A tyrosine on a strand of the target, a CmcJ-like methyltransferase from Blumeria, sits amid the site this nanobody faces, with acidic side chains and a hydrophobic patch nearby. All structures and outcomes here are computed, and none has been confirmed by experiment.

Target sequence: MAAALTSTFYFMKKDPLHLVEKPYELNYEPQVGQPRTNMTISPVKDLSVTDIRNSKSKYSFEKNGFEVVNIDSPLTHAEYDDETKVIEVYFSKVAEVLKKFLGAERVQVFDYMVCSREMLHVPDVRADTTPQQTRKLIERMNFNEAETLLKKRHQYINVWKPLRGPVEEWPLALCDPSSVEKSDYIARDYVEVDSYIETYHLYQRPSQKWYYLSNQTEQEAWVFLQSDSKPDSKMGVPHCSIPVRQNREHKGMLRESIEVRVLAFYDEEQT

Starting nanobody: QVQLQESGGGLVQPGGSLRLSCAASGTNVSYTHFGWYRQAPGKERELVASIGFYARTRYAESVEGRFTISRDNVKNTLYLQMNSLKPEDTAMYYCRDNFTSSWGQGTQVTVSS

The predicted pose of the binder on its target:
């Protein structure tokens, strides 16, 4: 019997308002009386999360949309505070590993985030892009090649790893997209002053299967799919950080991690 | 191909302010990671401020609280507001698309009495 824990997950609550107003969240200070969001996020307690520490070989990027990949850190822990080194060294390392791992023609890193222990653990269950948003990203990065690249198979992929292990609090949990009904992926806008990013939040359904890697080390990275242009491909892998016996009196004992976001392109054309 | 053009540099007295601009083409300032860098004579180029996806910003310790990085998605332009300028801020300032490693030509900032 595989090892598991139970935890609380935070899902979008169904609301009749969303029949007439698209879900959104503002990334700016709203005026008094203007809601920052029209979504309600509600906890779902006692959900089972399968630990794959002793069963990593049963899960693969091709089958499940996620995989644990070894990435030997090219930087010391302290060097991750140096943005120039992250961009020039870590991005190159990730691109090298992913290009070989995926068999991709080209891997393009386009974003990263370092989460320290004072930085918010992100409990909302989400996927970071929609197919439309991914096409917009490719176009808006203003590659002269945008028309050509959009005709090729492409993927939006996240790479997440701890900066220091083992991870004991707020591990990343991933959902197998094959266990999620497409109708439970709810498009929402993350709105800036004059632009927006479309992502998914999710409704909860008991059939959804959740996974994590216990005691994840700084050499162990999650590689997980957020979109794939191939017809009938997997939906984005839902993910969130989950509380593991949270104790507010131990503030400052949270994990540290880096997440990198990547576009991968393949030689094959998409129709 | 990414092209970046800085402007707004000049001569200013200590305690003064300047706003640098970086007009971008071939890339979109909202969808990648940009930085302002500076290079004083005889020194290595150093990161001053950066702004990434979701408008997350970072600052060098020497400028935090005095400089503000921002962007205008409509004009496709990156900005650096520099307040309370000091002689040690004297340098050539460059914008960079960190994702493609593309650099602008630079704009000179000189802080002297």
């Amino acid at each position: 019997m595989a090892a598991a824990l139970t935890s609380t997950f935070y899902f979008m609550k169904k609301d009749p308002l969303h029949l007439v107003e698209k879900p959104y969240e503002l990334n700016y200070e709203p005026q008094v009386g203007q809601p920052r969001t029209n979504m309600t996020i509600s906890p779902v307690k006692d959900l089972s999360v399968t630990d794959i520490r002793n069963s990593k070989s049963k899960y693969s990027f091709e089958k499940n949309g996620f995989e644990v990949v070894n990435i030997d850190s090219p930087l010391t822990h302290a060097e991750y505070d140096d943005e120039t080194k992250v961009i020039e060294v870590y991005f190159s390392k990730v691109a090298e590993v992913l290009k070989k791992f995926l068999g991709a023609e080209r891997v393009q890193v386009f974003d990263y985030m370092v989460c320290s222990r004072e930085m918010l653990h992100v409990p909302d269950v989400r996927a970071d892009t929609t197919p439309q948003q991914t096409r917009k990203l490719i176009e808006r990065m203003n590659f002269n090649e945008a028309e050509t690249l959009l005709k090729k198979r492409h993927q939006y992929i996240n790479v997440w790893k701890p900066l220091r292990g083992p991870v004991e609090e707020w591990p990343l949990a991933l959902c197998d997209p094959s266990s999620v009904e497409k109708s439970d992926y709810i498009a929402r806008d993350y709105v800036e002053v004059d632009s927006y990013i479309e992502t998914y939040h999710l409704y909860q359904r008991p059939s959804q299967k959740w996974y994590y890697l216990s005691n994840q080390t700084e050499q162990e990275a999650w590689v997980f799919l957020q979109s794939d242009s191939k017809p009938d491909s997997k939906m984005g892998v839902p993910h969130c950080s989950i509380p593991v016996r949270q104790n507010r009196e131990h503030k400052g004992m949270l994990r540290e991690s880096i997440e990198v976001r990547v576009l991968a392109f393949y030689d094959e054309e998409q129709t | 191909q990414v092209q970046l053009q800085e402007s707004g540099g000049g001569l200013v007295q200590p305690g003064g302010s300047l706003r640098l601009s970086c007009a971008a083409s071939g890339t979109n300032v909202s969808y990648t990671h940009f930085g302002w860098y500076r290079q004083a004579p005889g020194k290595e180029r150093e990161l001053v401020a950066s702004i990434g996806f979701y408008a997350r910003t970072r600052y060098a310790e020497s400028v935090e609280g005095r400089f503000t990085i921002s962007r205008d998605n409509v004009k496709n332009t990156l900005y650096l507001q520099m307040n309370s300028l000091k002689p040690e801020d004297t340098a050539m300032y460059y914008c960079r698309d960190n994702f493609t490693s593309s650099w602008g030509q630079g704009t000179q900032v000189t802080v002297s009495s």

Numbering runs sequentially along each chain, following no antibody scheme. All mutations are in the binder, and each mutant is built on, and compared with, the best design so far.

## Mutant 1: position 98

Our model suggests that arginine in place of Asn98 hinders recognition of the target. This CDR3 asparagine rests against target Ile87, where a long, charged side chain may fit poorly. The mutant has no reliable pose and is dropped.

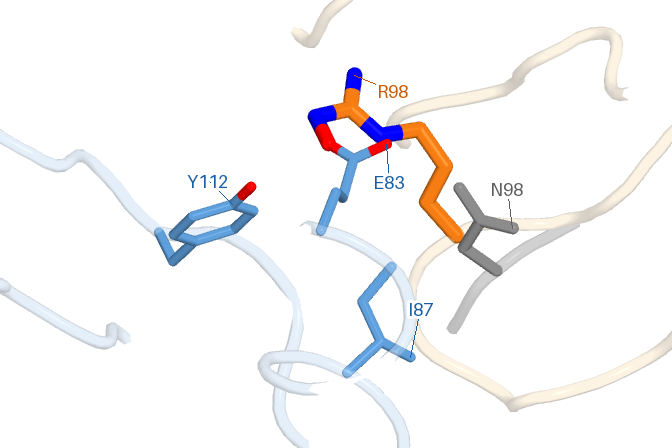
Arginine (orange) in place of Asn98 (gray), with target Glu83, Ile87 and Tyr112 in blue. Each close-up shows one of several predicted models, with close polar atoms joined by dashes; a bond that most other predictions lack is treated as absent in the text.

## Mutant 2: position 58

Once histidine is introduced in place of Arg58, the predicted interaction weakens. The CDR2 arginine lies against target Glu83 and hydrogen-bonds to target Tyr112 and the Asp81 backbone. Histidine may lack the necessary reach or charge, though its pose is uncertain. Arginine stays.

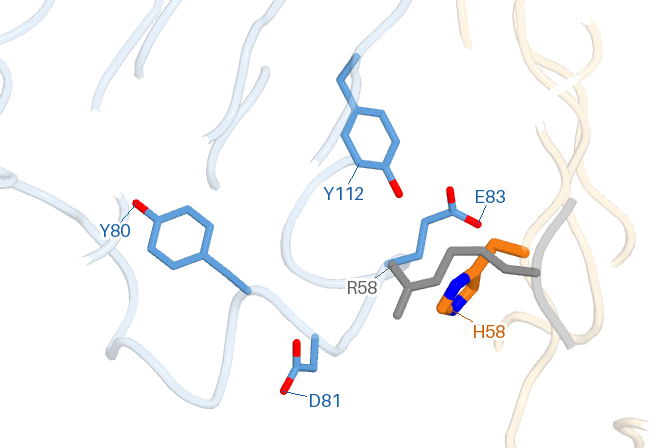
Histidine in place of Arg58, with target Asp81, Glu83 and Tyr112.

## Mutant 3: positions 33, 53, 99 and 100

Together, valine in place of His33, methionine in place of Phe53, leucine in place of Phe99 and serine in place of Thr100 sharply reduce predicted affinity. Beforehand, His33 touches target Tyr112, the phenylalanines cover largely hydrophobic target surface, including Phe110, Leu137 and Met141, and Thr100 has no steady partner. The mutant cannot be placed reliably and is discarded, with no single mutation to blame.

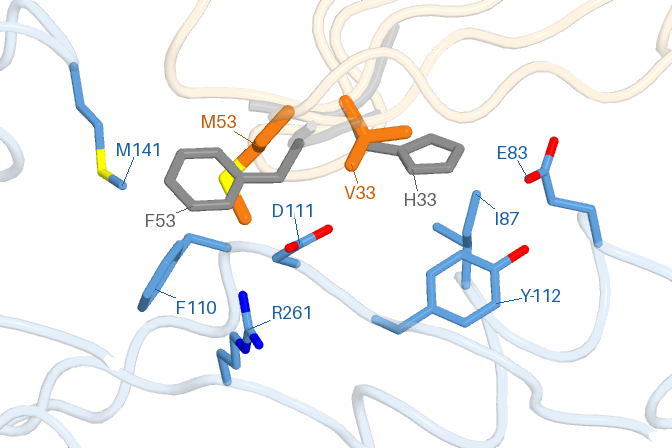
Methionine in place of Phe53 and valine in place of His33, overlaid on the earlier pose, with target Phe110 and Tyr112.

## Mutant 4: position 33

Our model suggests that isoleucine in place of His33 enhances recognition. This CDR1 position keeps its contact with target Tyr112 and adds target Phe91, while binder Phe99 leaves target Val109. A nonpolar side chain probably suits these aromatic rings better than polar histidine. The mutation is carried forward.

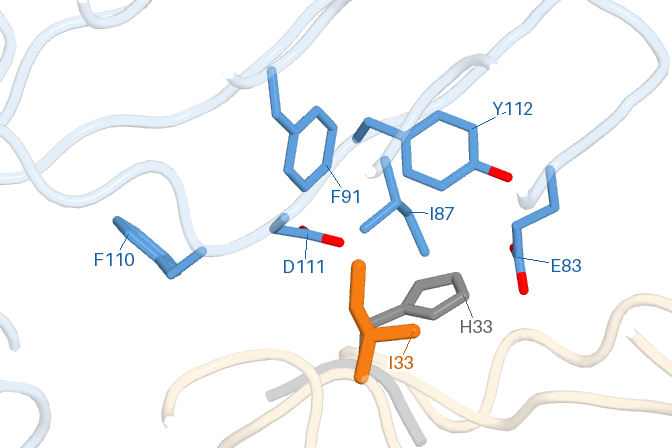
Isoleucine in place of His33, with target Ile87, Phe91 and Tyr112.

## Mutant 5: position 53

With leucine in place of Phe53, the modelled interaction weakens. Both side chains reach target Phe110 and Asp111 from CDR2, but the smaller leucine misses target Leu137, which may explain the cost in this setting. Phenylalanine stays.

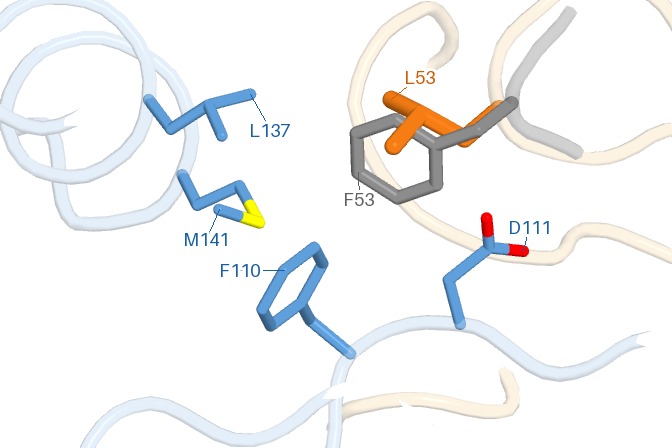
Leucine in place of Phe53, with target Phe110, Asp111 and Leu137.

## Mutant 6: position 55

Serine in place of Ala55 enhances predicted affinity. The CDR2 alanine only grazes Glu192 on a target loop, whereas serine hydrogen-bonds to it. Pairing a small polar residue with the acid plausibly explains the gain, and serine is kept.

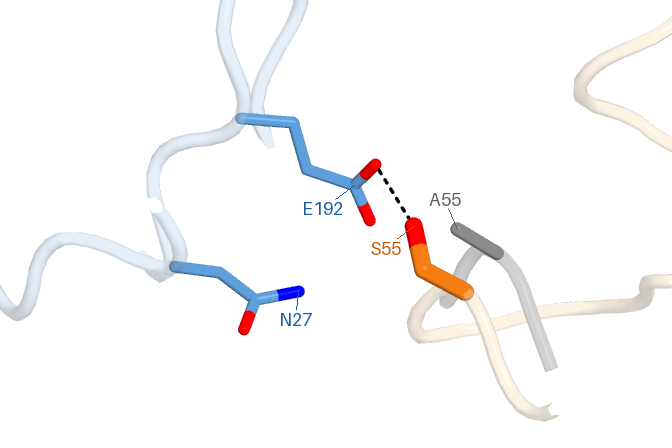
Serine in place of Ala55, with target Asn27 and Glu192.

## Mutant 7: position 52

Our model suggests that arginine in place of Gly52 has little effect on recognition. Where the CDR2 glycine has no steady contact, arginine forms salt bridges with target Glu83 and Asp111, leans on target Tyr112 and bonds to its backbone. However, binder Arg56 loses its bonds to those last two residues, and binder Arg58 loses its salt bridge to Glu83. The gains seem merely to replace existing bonds, and the mutant is set aside.

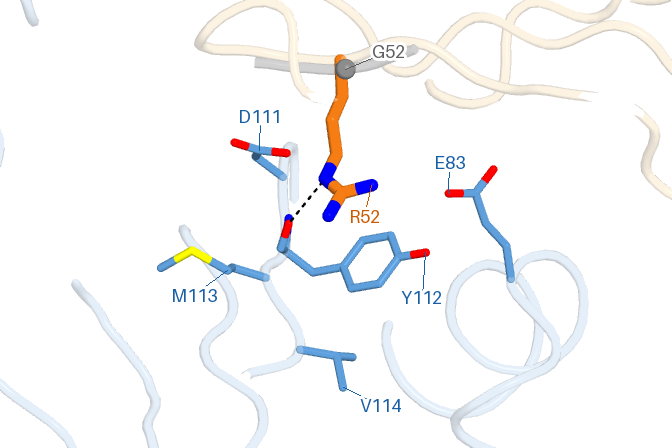
Arginine in place of Gly52, with target Glu83, Asp111 and Tyr112.

## Mutant 8: position 56

Once isoleucine stands in place of Arg56, the predicted interaction weakens greatly. Although near the like charge of target Arg261, this CDR2 arginine engages a target strand through a salt bridge to Asp111, a hydrogen bond to the Tyr112 backbone and contact with Met113. Isoleucine's side chain can form neither polar bond, a likely cause, though no dependable pose emerges. Arginine stays.

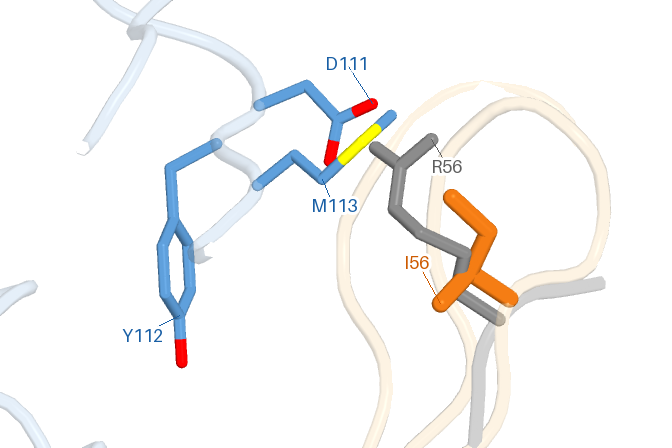
Isoleucine in place of Arg56, with target Asp111, Tyr112 and Met113.

## Mutant 9: positions 52, 53, 98 and 101

Combining arginine in place of Gly52, leucine in place of Phe53, methionine in place of Asn98 and glycine in place of Ser101 enhances predicted affinity. Arg52 again engages target Glu83, Asp111 and Tyr112. Leu53 retains target Phe110 and Asp111, Met98 retains target Ile87, and position 101 still has no steady partner. Binder Ile33, Tyr54 and Arg56 lose their links to target Tyr112, Tyr190 and Asp111, respectively.

Neither of the first two mutations helps alone. Methionine may suit the nonpolar Ile87 better than asparagine does, but its contribution is not isolated. All four are carried forward.

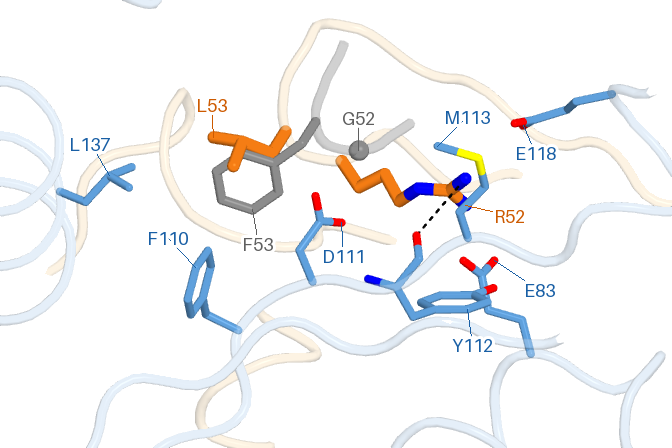
Leucine in place of Phe53 and arginine in place of Gly52, with target Glu83, Phe110, Asp111 and Tyr112.

## Mutant 10: positions 33, 52, 53 and 55

Our model suggests that serine in place of Ile33, tryptophan in place of Arg52, lysine in place of Leu53 and leucine in place of Ser55 together severely hinder recognition. Polar side chains replace those facing target Ile87, Phe91 and Phe110, and the charge paired with target Glu83 and Asp111 disappears. Either could hurt, but the pose is too uncertain to tell. The mutant is dropped.

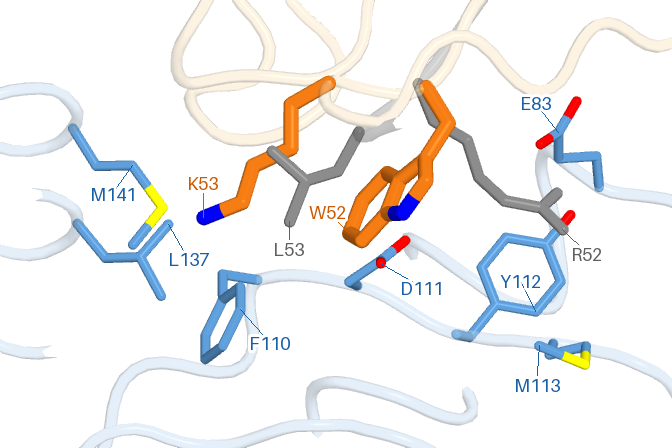
Tryptophan in place of Arg52 and lysine in place of Leu53, overlaid on the earlier pose, with target Glu83, Phe110 and Asp111.

## Mutant 11: position 58

With lysine in place of Arg58, the predicted interaction persists almost unaltered. Lysine keeps the bond to the target's Asp81 backbone but loses target Glu83 and Tyr112, while binder Arg56 regains its salt bridge to target Asp111. Given the histidine result, a long, positive side chain seems to be what matters. Arginine is retained.

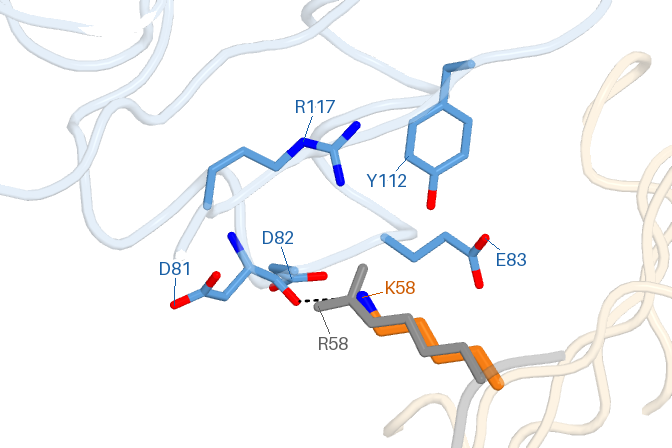
Lysine in place of Arg58, with target Asp81, Glu83 and Tyr112.

## Mutant 12: position 99

Leucine in place of Phe99 enhances predicted affinity. This CDR3 residue keeps target Phe110 and trades target Gln108 and Val109 for Phe91, while binder Ile33 regains target Tyr112. A snugger hydrophobic cluster apparently outweighs the links that binder Tyr31, Arg52 and Asn73 lose to target Lys136, Glu83 and Asp194, respectively. Leucine is kept, and its presence in mutant 3 shows how a combination can hide a useful mutation.

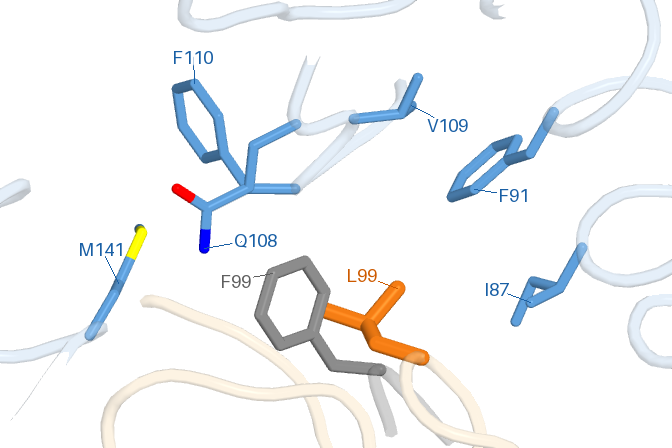
Leucine in place of Phe99, with target Phe91, Gln108, Val109 and Phe110.

## Mutant 13: position 50

Our model suggests that proline in place of Ser50 strongly hinders recognition. The CDR2 serine hydrogen-bonds to target Glu83, which proline can only touch. Nearby, binder Arg52 switches from target Asp111 to Glu83, binder Tyr54 changes partners and binder Arg56 leaves target Met113. Both the missing hydroxyl and proline's constrained backbone may contribute. Serine stays.

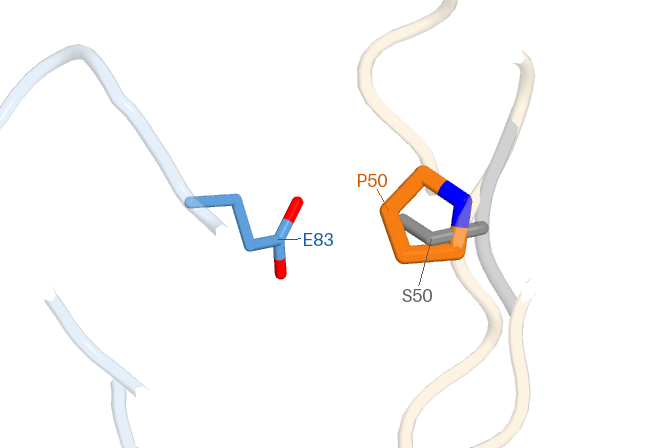
Proline in place of Ser50, with target Glu83.

## Mutant 14: position 54

Once alanine is introduced in place of Tyr54, the modelled interaction stays much the same. The ring's contacts with target Glu192 and Ile197 give way to hydrogen bonds from the CDR2 backbone to target Asn27 and Glu192, which may compensate. The mutation is not adopted.

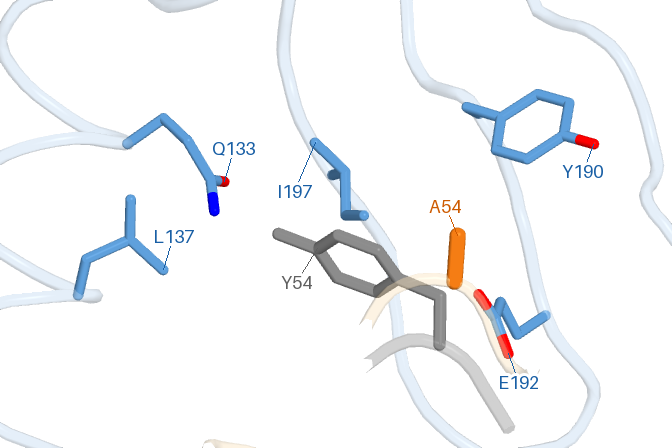
Alanine in place of Tyr54, with target Glu192 and Ile197.

## Mutant 15: position 28

Aspartate in place of Asn28 is roughly neutral for predicted affinity. A glancing CDR1 contact with target Arg140 becomes a salt bridge, whose benefit is perhaps offset by the cost of stripping water from the charges. Asparagine stays.

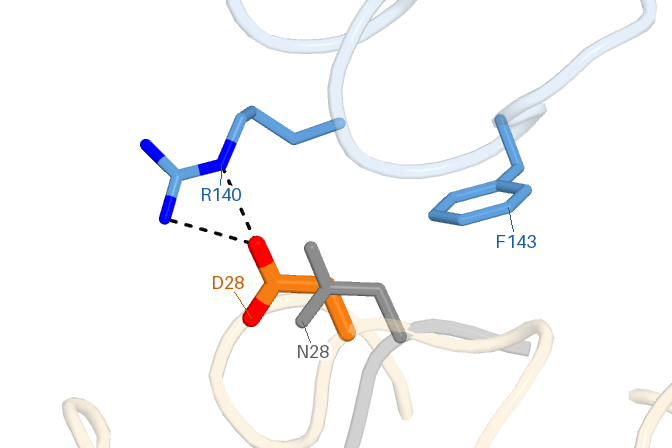
Aspartate in place of Asn28, with target Arg140 and Phe143.

## Mutant 16: position 52

Our model suggests that leucine in place of Arg52 hardly affects recognition. Leucine still rests on target Tyr112 but loses the bonds to its backbone and to target Asp111. Binder Arg56 takes over that backbone bond, and binder Arg58 trades its bond to target Asp81 for a salt bridge with target Glu83. The arginines appear to cover for one another. Arg52 is retained.

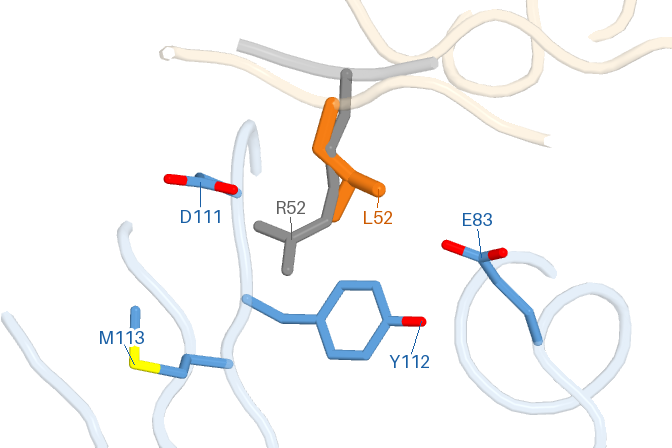
Leucine in place of Arg52, with target Glu83, Asp111 and Tyr112.

## Mutant 17: position 58

With lysine in place of Arg58, now alongside binder Leu99, the predicted interaction is essentially unchanged. Lysine again holds the target's Asp81 backbone and gives up target Glu83 and Tyr112, while binder Asn73 gains a hydrogen bond to target Asp194. Arginine stays.

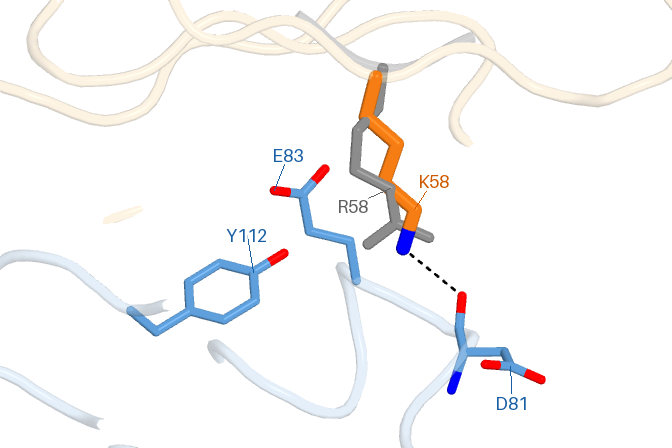
Lysine in place of Arg58, with target Asp81, Glu83 and Tyr112.

## The resulting design

Mutant 12 is the best overall, with a confidently modelled interface and far better predicted binding than the starting nanobody. Its new residues are Ile33, Arg52, Leu53, Ser55, Met98, Leu99 and Gly101.

Final sequence: QVQLQESGGGLVQPGGSLRLSCAASGTNVSYTIFGWYRQAPGKERELVASIRLYSRTRYAESVEGRFTISRDNVKNTLYLQMNSLKPEDTAMYYCRDMLTGSWGQGTQVTVSS

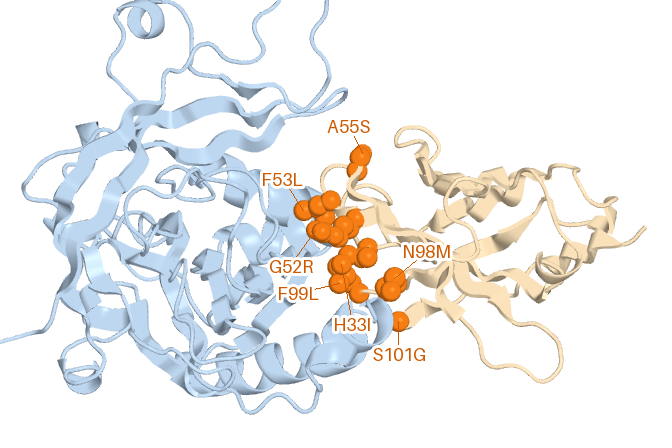
The final complex, with the target pale blue, the binder pale orange and side chains that differ from the start as orange spheres.

## What this target wants

The predictions favor aliphatic side chains at binder positions 33 and 99, against the target patch of Ile87, Phe91, Phe110 and Tyr112. Binder Leu53 and Met98 extend this cover, but are supported only as part of a combination.

Around the target's Asp81, Glu83 and Asp111, they favor a binder with arginine at 56, arginine or lysine at 58 and serine at 50. Serine also helps at 55, although its bond to target Glu192 does not persist. Binder positions 28, 52 and 54 tolerate the single mutations tried, and extra salt bridges alone bring no clear predicted gain.

The predictions argue against proline at 50, isoleucine at 56, histidine at 58, arginine at 98 and leucine at 53 on its own. Less certainly, they also discourage polar replacements for the binder's Ile33 and Leu53.